Researcher: How can a small protein satisfy the backbone hydrogen bonds of an exposed strand while covering the hydrophobic side chains beside it, on a surface ringed with charges? That is the problem posed by this AAA ATPase central domain protein from Bacteroidota.

The target sequence is: MNFKINSNRILFHGPAGGEKKQTVALLGKELGREVHQVELSKVISKYIGETEKNLKRLFAEAEEKGWILFFDEADALFGKRTEIKDAHDKYANQEVSCLLQLMDTHKGMVILATKKKSNIDTAFVRRFNSVLKF

The starting minibinder, 91 residues long, is: NNEIDEVDISGLHFTEEQIKEIEEMGGKMNEIYIGIVLLFLSPKKEREKVLKKLIKLIEKEVKKLPFKKKKLKKTLKKNVKKLKKELKKLQ

The two are predicted to dock like this:
């Protein structure tokens, strides 16, 4: 069965469980694409500018290799942020801006899974082409 | 165009155990499961065609399921009923 897919930024939300991850794995098999589950501990850094560099490297590699990027429970990167209160908060907002730009320009498929859509910053929610409730 | 196509598939998907079962069976069962997911990732204007094909595939494969798969068979029959309701809305 052949499908035309016009979504490359997809949000899965719904109760905790393995269904979202299993669905991404099966989707990768059907599309003939490797699924790369992002390990947030390898991307998020305490050092100023390192998270942005790690994100740029990740998205570049995913596009080169044709991966589906899967962000499971990635509220730390996509979650709501507090208002800017000092210079430290300013750098966190720069990381958000970088991630929004990477998502806008990425040619591959990105899937985010979360328990609740409300946990995700509205700026990121607007970037998704399709939202599926499990 | 920033229009988000939000769809509730909670009544159309399988349990974690059933997804594992589908994966182990492979073939047309994988196509059915992913077809339900991909239905809502496809353009709205193409959904009637996809629904018709998916319903046919599910009905054909349900008949082939052995008795030991009767729980999966029941789930697939429920999904067919729901998919047929969605098809009627488009017609």
């Amino acid at each position: 069965m052949n499908f035309k897919i016009n979504s490359n930024r997809i949000l899965f939300h719904g109760p905790a469980g393995g269904e979202k991850k299993q669905t991404v794995a099966l989707l990768g098999k059907e599309l003939g694409r490797e699924v790369h589950q992002v390990e947030l501990s390898k991307v998020i850094s305490k050092y100023i500018g390192e998270t942005e560099k790690n994100l740029k490297r990740l998205f570049a590699e995913a596009e080169e290799k044709g991966w589906i990027l899967f962000f499971d429970e990635a509220d730390a990167l996509f979650g709501k942020r507090t208002e800017i209160k000092d210079a430290h908060d300013k750098y966190a907002n720069q990381e958000v801006s970088c991630l929004l730009q990477l998502m806008d320009t990425h040619k591959g498929m990105v899937i985010l899974a979360t328990k609740k859509k409300s946990n995700i910053d509205t700026a990121f929610v607007r970037r998704f082409n399709s939202v599926l409730k499990f | 165009n920033n229009e988000i196509d939000e769809v509730d598939i909670s009544g159309l998907h399988f349990t974690e155990e059933q997804i594992k079962e589908i994966e182990e069976m492979g073939g047309k069962m994988n196509e059915i499961y992913i077809g339900i997911v991909l239905l809502f990732l496809s353009p709205k204007k193409e959904r009637e065609k996809v629904l018709k094909k998916l319903i046919k595939l599910i009905e054909k494969e349900v008949k082939k399921l052995p008795f030991k798969k009767k729980k999966l068979k029941k789930t697939l029959k429920k999904n067919v009923k729901k998919l047929k309701k969605e098809l009627k809305k488009l017609q």

Modeller: The binder lays a short strand along target V131 and K133, and sets its second helix against target F3, I10, L26, L27 and L132. All structures and changes in binding here come from computation, not measurement. Each trial mutates the incumbent, the best design so far, which is replaced only by a better one.

Researcher: Binder V50, in the third helix, rests on target F3. What does V50E do?

Modeller: Predicted affinity is about the same, so valine stays. Glutamate still lies against target F3, probably through its methylene groups. Binder L39 gains contact with F3, while binder E46 stops packing against target K4.

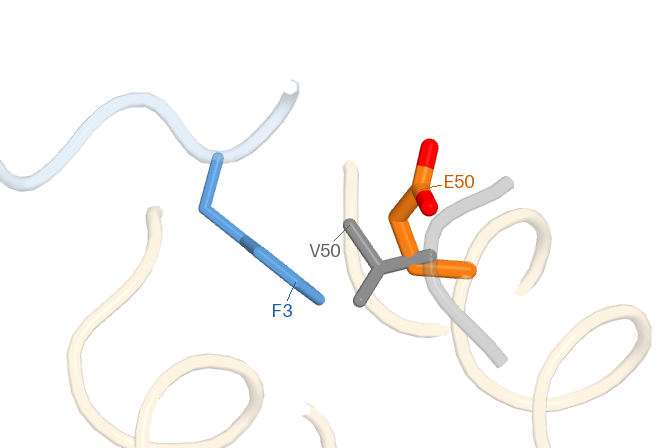
V50E beside target F3, with the old side chain gray, the new one orange and target residues blue. These views use one predicted model apiece and draw its polar contacts as dashes; the text follows the consensus of the predictions, so the two can differ.

Researcher: Binder N2, in a loop, has no lasting contact with the target. What about N2Q?

Modeller: The modelled interaction hardly changes. Glutamine makes no steady contact either, which probably explains the indifference.

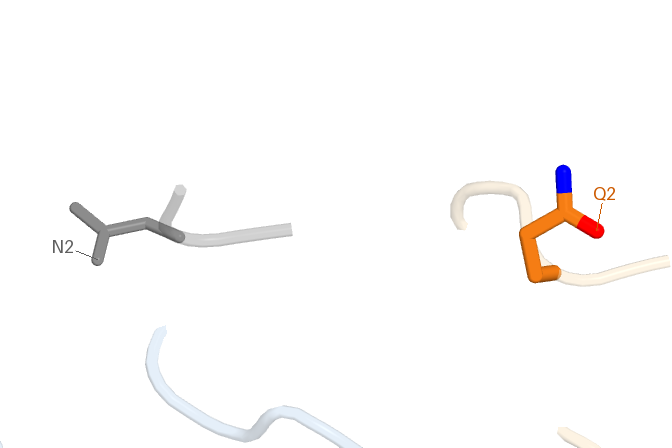
N2Q, with the old binder laid onto the new pose and no target residue near enough to draw.

Researcher: Binder L41, in the second helix, sits against target I10 and L132. How does L41K fare?

Modeller: It is predicted to impair binding. The variant cannot be placed reliably, so its contacts are unknown, but burying a charge among hydrophobic side chains is likely costly.

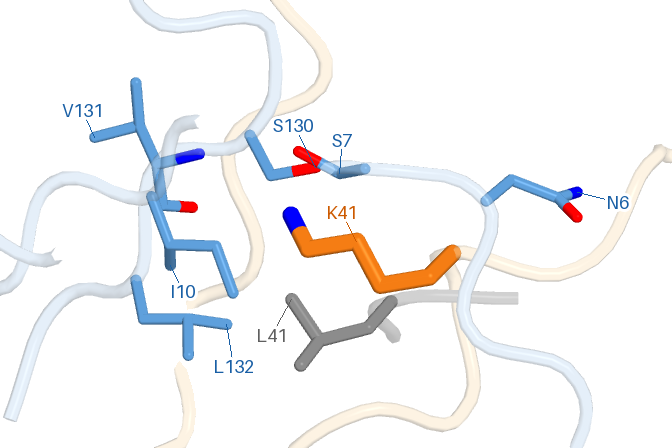
L41K with target residues including I10, S130 and L132.

Researcher: Binder S42, in the following loop, only grazes target K4 and N6. What happens with S42T?

Modeller: Predicted binding holds roughly level. Threonine brushes target F3 and K4, and its extra methyl seems to add little.

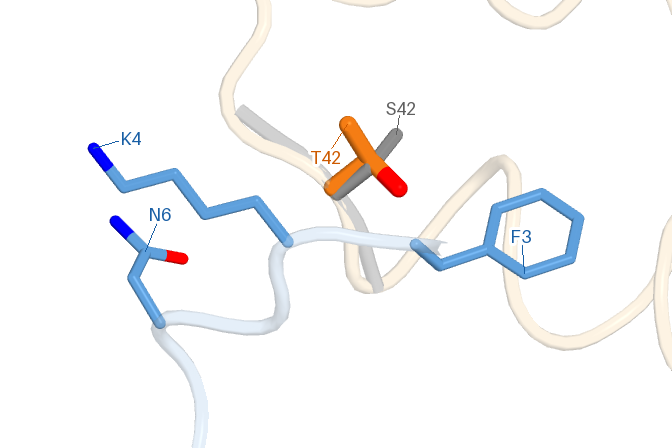
S42T with target F3, K4 and N6.

Researcher: Back at binder L41, against target I10 and L132, what does L41I do?

Modeller: The modelled interface is about as good, and leucine stays. Isoleucine keeps both contacts, reaches target I5 and makes a backbone hydrogen bond to target S7. The patch apparently accepts either hydrophobic shape.

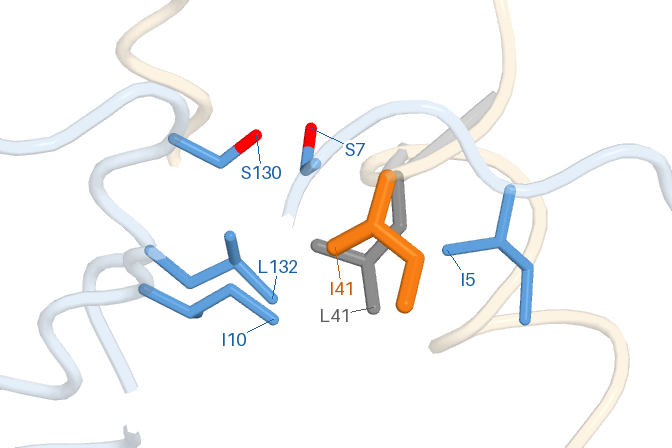
L41I with target I5, S7, I10, S130 and L132.

Researcher: Binder I9, just past the strand, pairs its backbone with target K133 and touches target F134. What about I9T?

Modeller: This variant is predicted to bind more tightly and becomes the incumbent. Threonine keeps the pairing, touches target L132 and adds a hydrogen bond to the K133 backbone. That bond, which isoleucine's side chain cannot make, may explain the gain, although binder D5 and S10 lose backbone bonds to target N129 and K133. Binder V37 and L41 also gain contact with target L26 and L27, respectively.

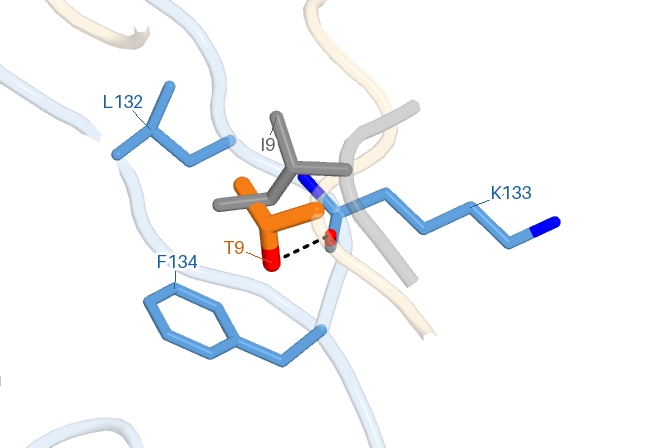
I9T with target L132, K133 and F134.

Researcher: With I9T carried forward, binder L41 contacts target I5, I10, L27 and L132. How does L41Q compare?

Modeller: Predicted affinity is far lower. Glutamine hydrogen-bonds to target S130 but gives up the hydrophobic packing, apparently a poor exchange.

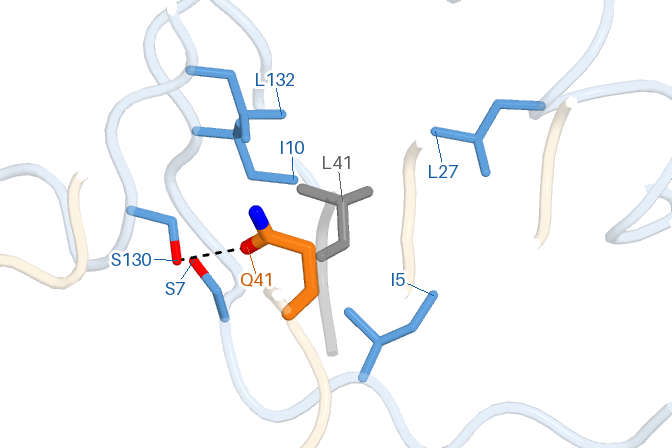
L41Q with target residues including I5, I10, L27, S130 and L132.

Researcher: Binder S42 now just skims target K4. What does S42V do?

Modeller: The modelled interaction gets weaker. Valine settles against target F3, but binder T9 loses target L132 and binder V37 loses target L26. Since the similarly shaped threonine is tolerated in the starting design, the hydroxyl may matter to this loop.

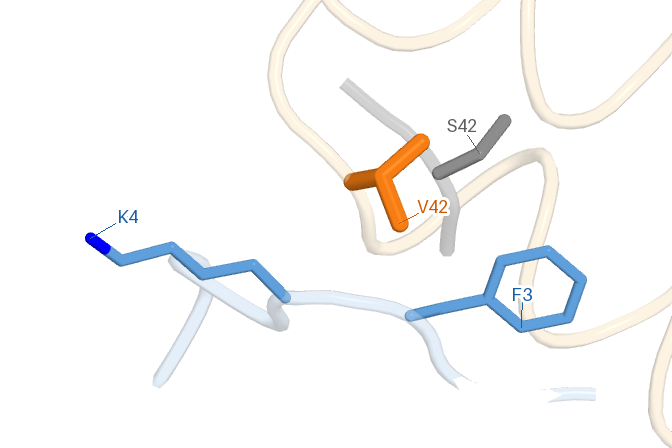
S42V with target F3 and K4.

Researcher: Binder V7, in the strand, pairs with target V131 and K133, its side chain against target L132. And V7A?

Modeller: The mutation is predicted to impair binding. The backbone pairing survives, but the L132 contact goes. Alanine is shorter and less inclined to form strands, and either could contribute.

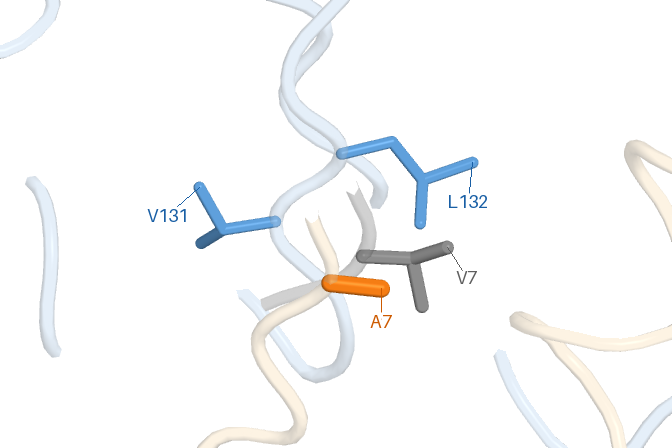
V7A with target V131 and L132.

Researcher: Binder P43, in a loop, leans on target N6. What follows from P43E?

Modeller: The modelled interface deteriorates. Glutamate still touches N6, so the local contact does not explain it. Packing against target L26, L27 and L132 thins elsewhere, perhaps because proline's rigidity helps position the binder.

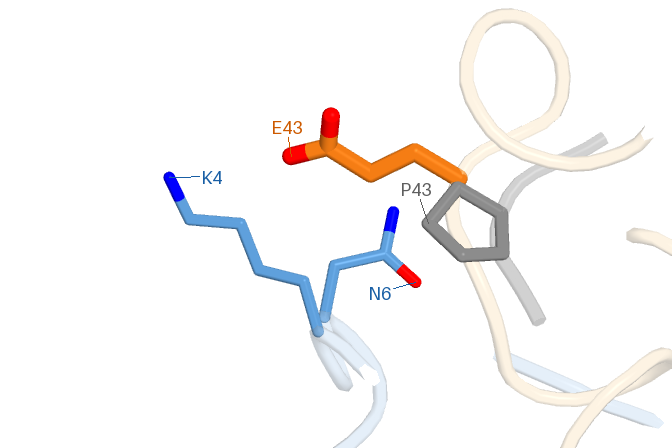
P43E with target K4 and N6.

Researcher: Binder E23, in the first helix, forms a salt bridge with target K29. What about E23R?

Modeller: That variant is predicted to bind much more weakly, and no trustworthy arrangement of the complex emerges. The likely cause is that reversing the charge turns attraction to K29 into repulsion.

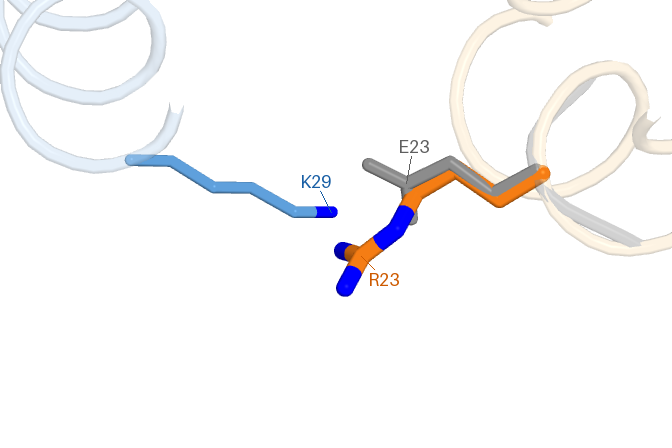
E23R near target K29, with the variant laid onto the earlier design's pose.

Researcher: Binder L38, in the second helix, lies against target F3 and I5. How does L38V do?

Modeller: Predicted affinity is lower. Valine retains F3 but loses I5. Its shorter reach probably matters, and branching at the beta carbon also suits a helix less well.

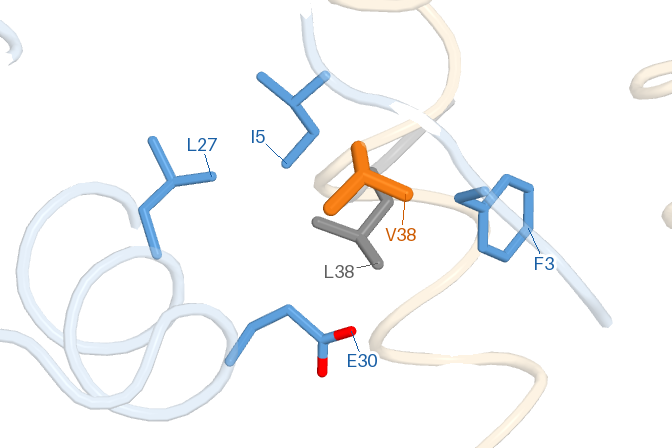
L38V with target F3, I5, L27 and E30.

Researcher: What does L41K do in the I9T background, where the leucine touches target I5, I10, L27 and L132?

Modeller: The modelled interaction gets much weaker, and the binder's placement is again uncertain. Taken with the glutamine and isoleucine results, this suggests the position needs a hydrophobic side chain.

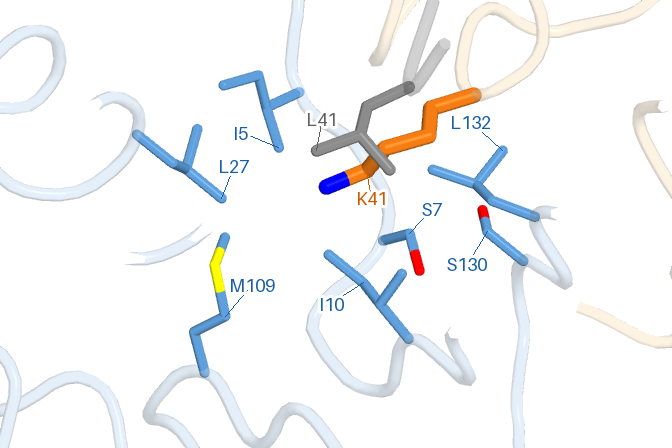
L41K with target residues including I5, I10, L27, M109 and L132.

Researcher: Binder K53, in the third helix, makes only glancing contact with target M1. What about K53L?

Modeller: It is predicted to impair binding. Leucine scarcely reaches M1 either, so the contacts offer no explanation.

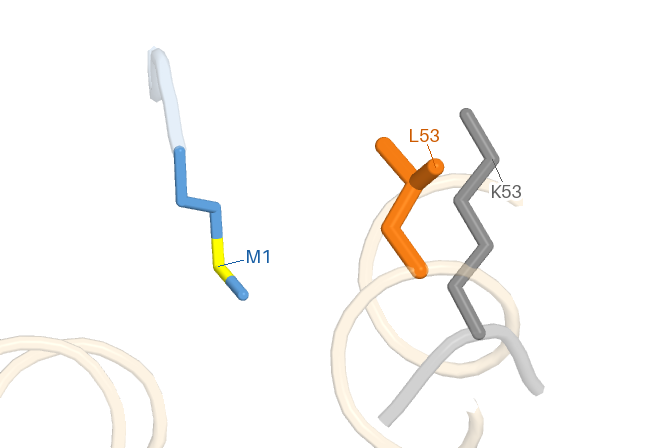
K53L with target M1.

Researcher: Binder V50 still rests on target F3. What does V50E do with I9T present?

Modeller: The modelled interface improves, and V50E joins the incumbent. Glutamate keeps the F3 contact, binder S10 regains its backbone bond with target K133, and binder L38 reaches target L26. The same mutation is neutral in the starting design, so the benefit seems to depend on I9T, perhaps through how the whole binder sits.

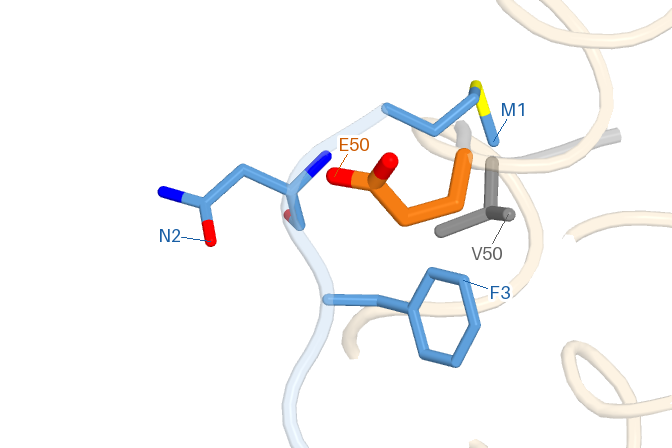
V50E with target M1, N2 and F3.

Researcher: In that incumbent, binder V37 in the second helix contacts target T23 and L26. What does V37S do?

Modeller: Predicted affinity is higher, so the mutation is kept. Serine only brushes T23 and L26, and some packing against target F3, L27 and R126 disappears elsewhere. The contacts do not account for this gain.

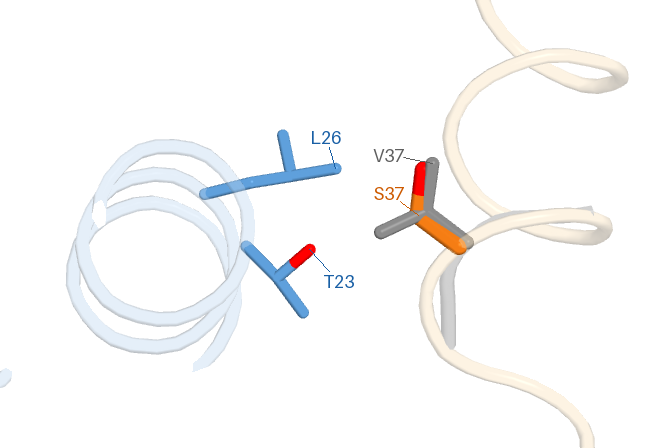
V37S with target T23 and L26.

Researcher: Which design is best overall?

Modeller: The one combining I9T, V37S and V50E. It is predicted to bind far more tightly than the start, and its interface is modelled with confidence.

Its sequence is: NNEIDEVDTSGLHFTEEQIKEIEEMGGKMNEIYIGISLLFLSPKKEREKELKKLIKLIEKEVKKLPFKKKKLKKTLKKNVKKLKKELKKLQ

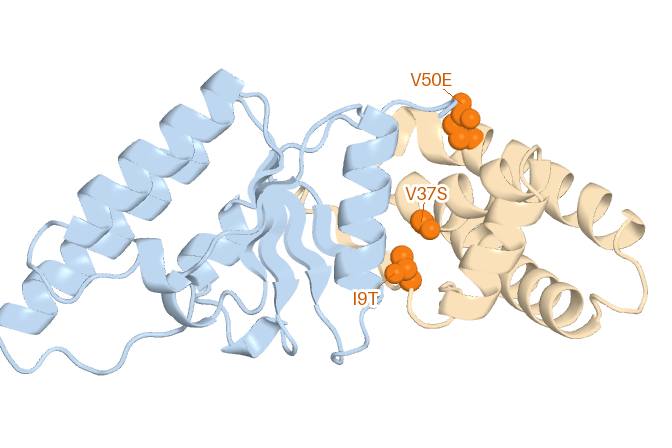
The whole final complex, with the target pale blue, the binder pale orange and the side chains changed by I9T, V37S and V50E as orange spheres.

Researcher: What does this target want from a binder?

Modeller: The predictions favor a strand paired with target V131 and K133, with valine rather than alanine at binder position 7 and a threonine at 9 that can hydrogen-bond to the target backbone. Beside it, they favor bulky hydrophobic side chains: leucine at binder position 38 against target F3, and leucine or isoleucine at 41 against target I5, I10 and L132.

Around that core, they prefer a binder with glutamate at 23, near target K29, serine or threonine at 42, proline at 43 and lysine at 53. Serine at 37 and glutamate at 50 help in designs already carrying I9T, for less clear reasons. Above all, they argue against lysine or glutamine at 41 and against reversing the charge at 23.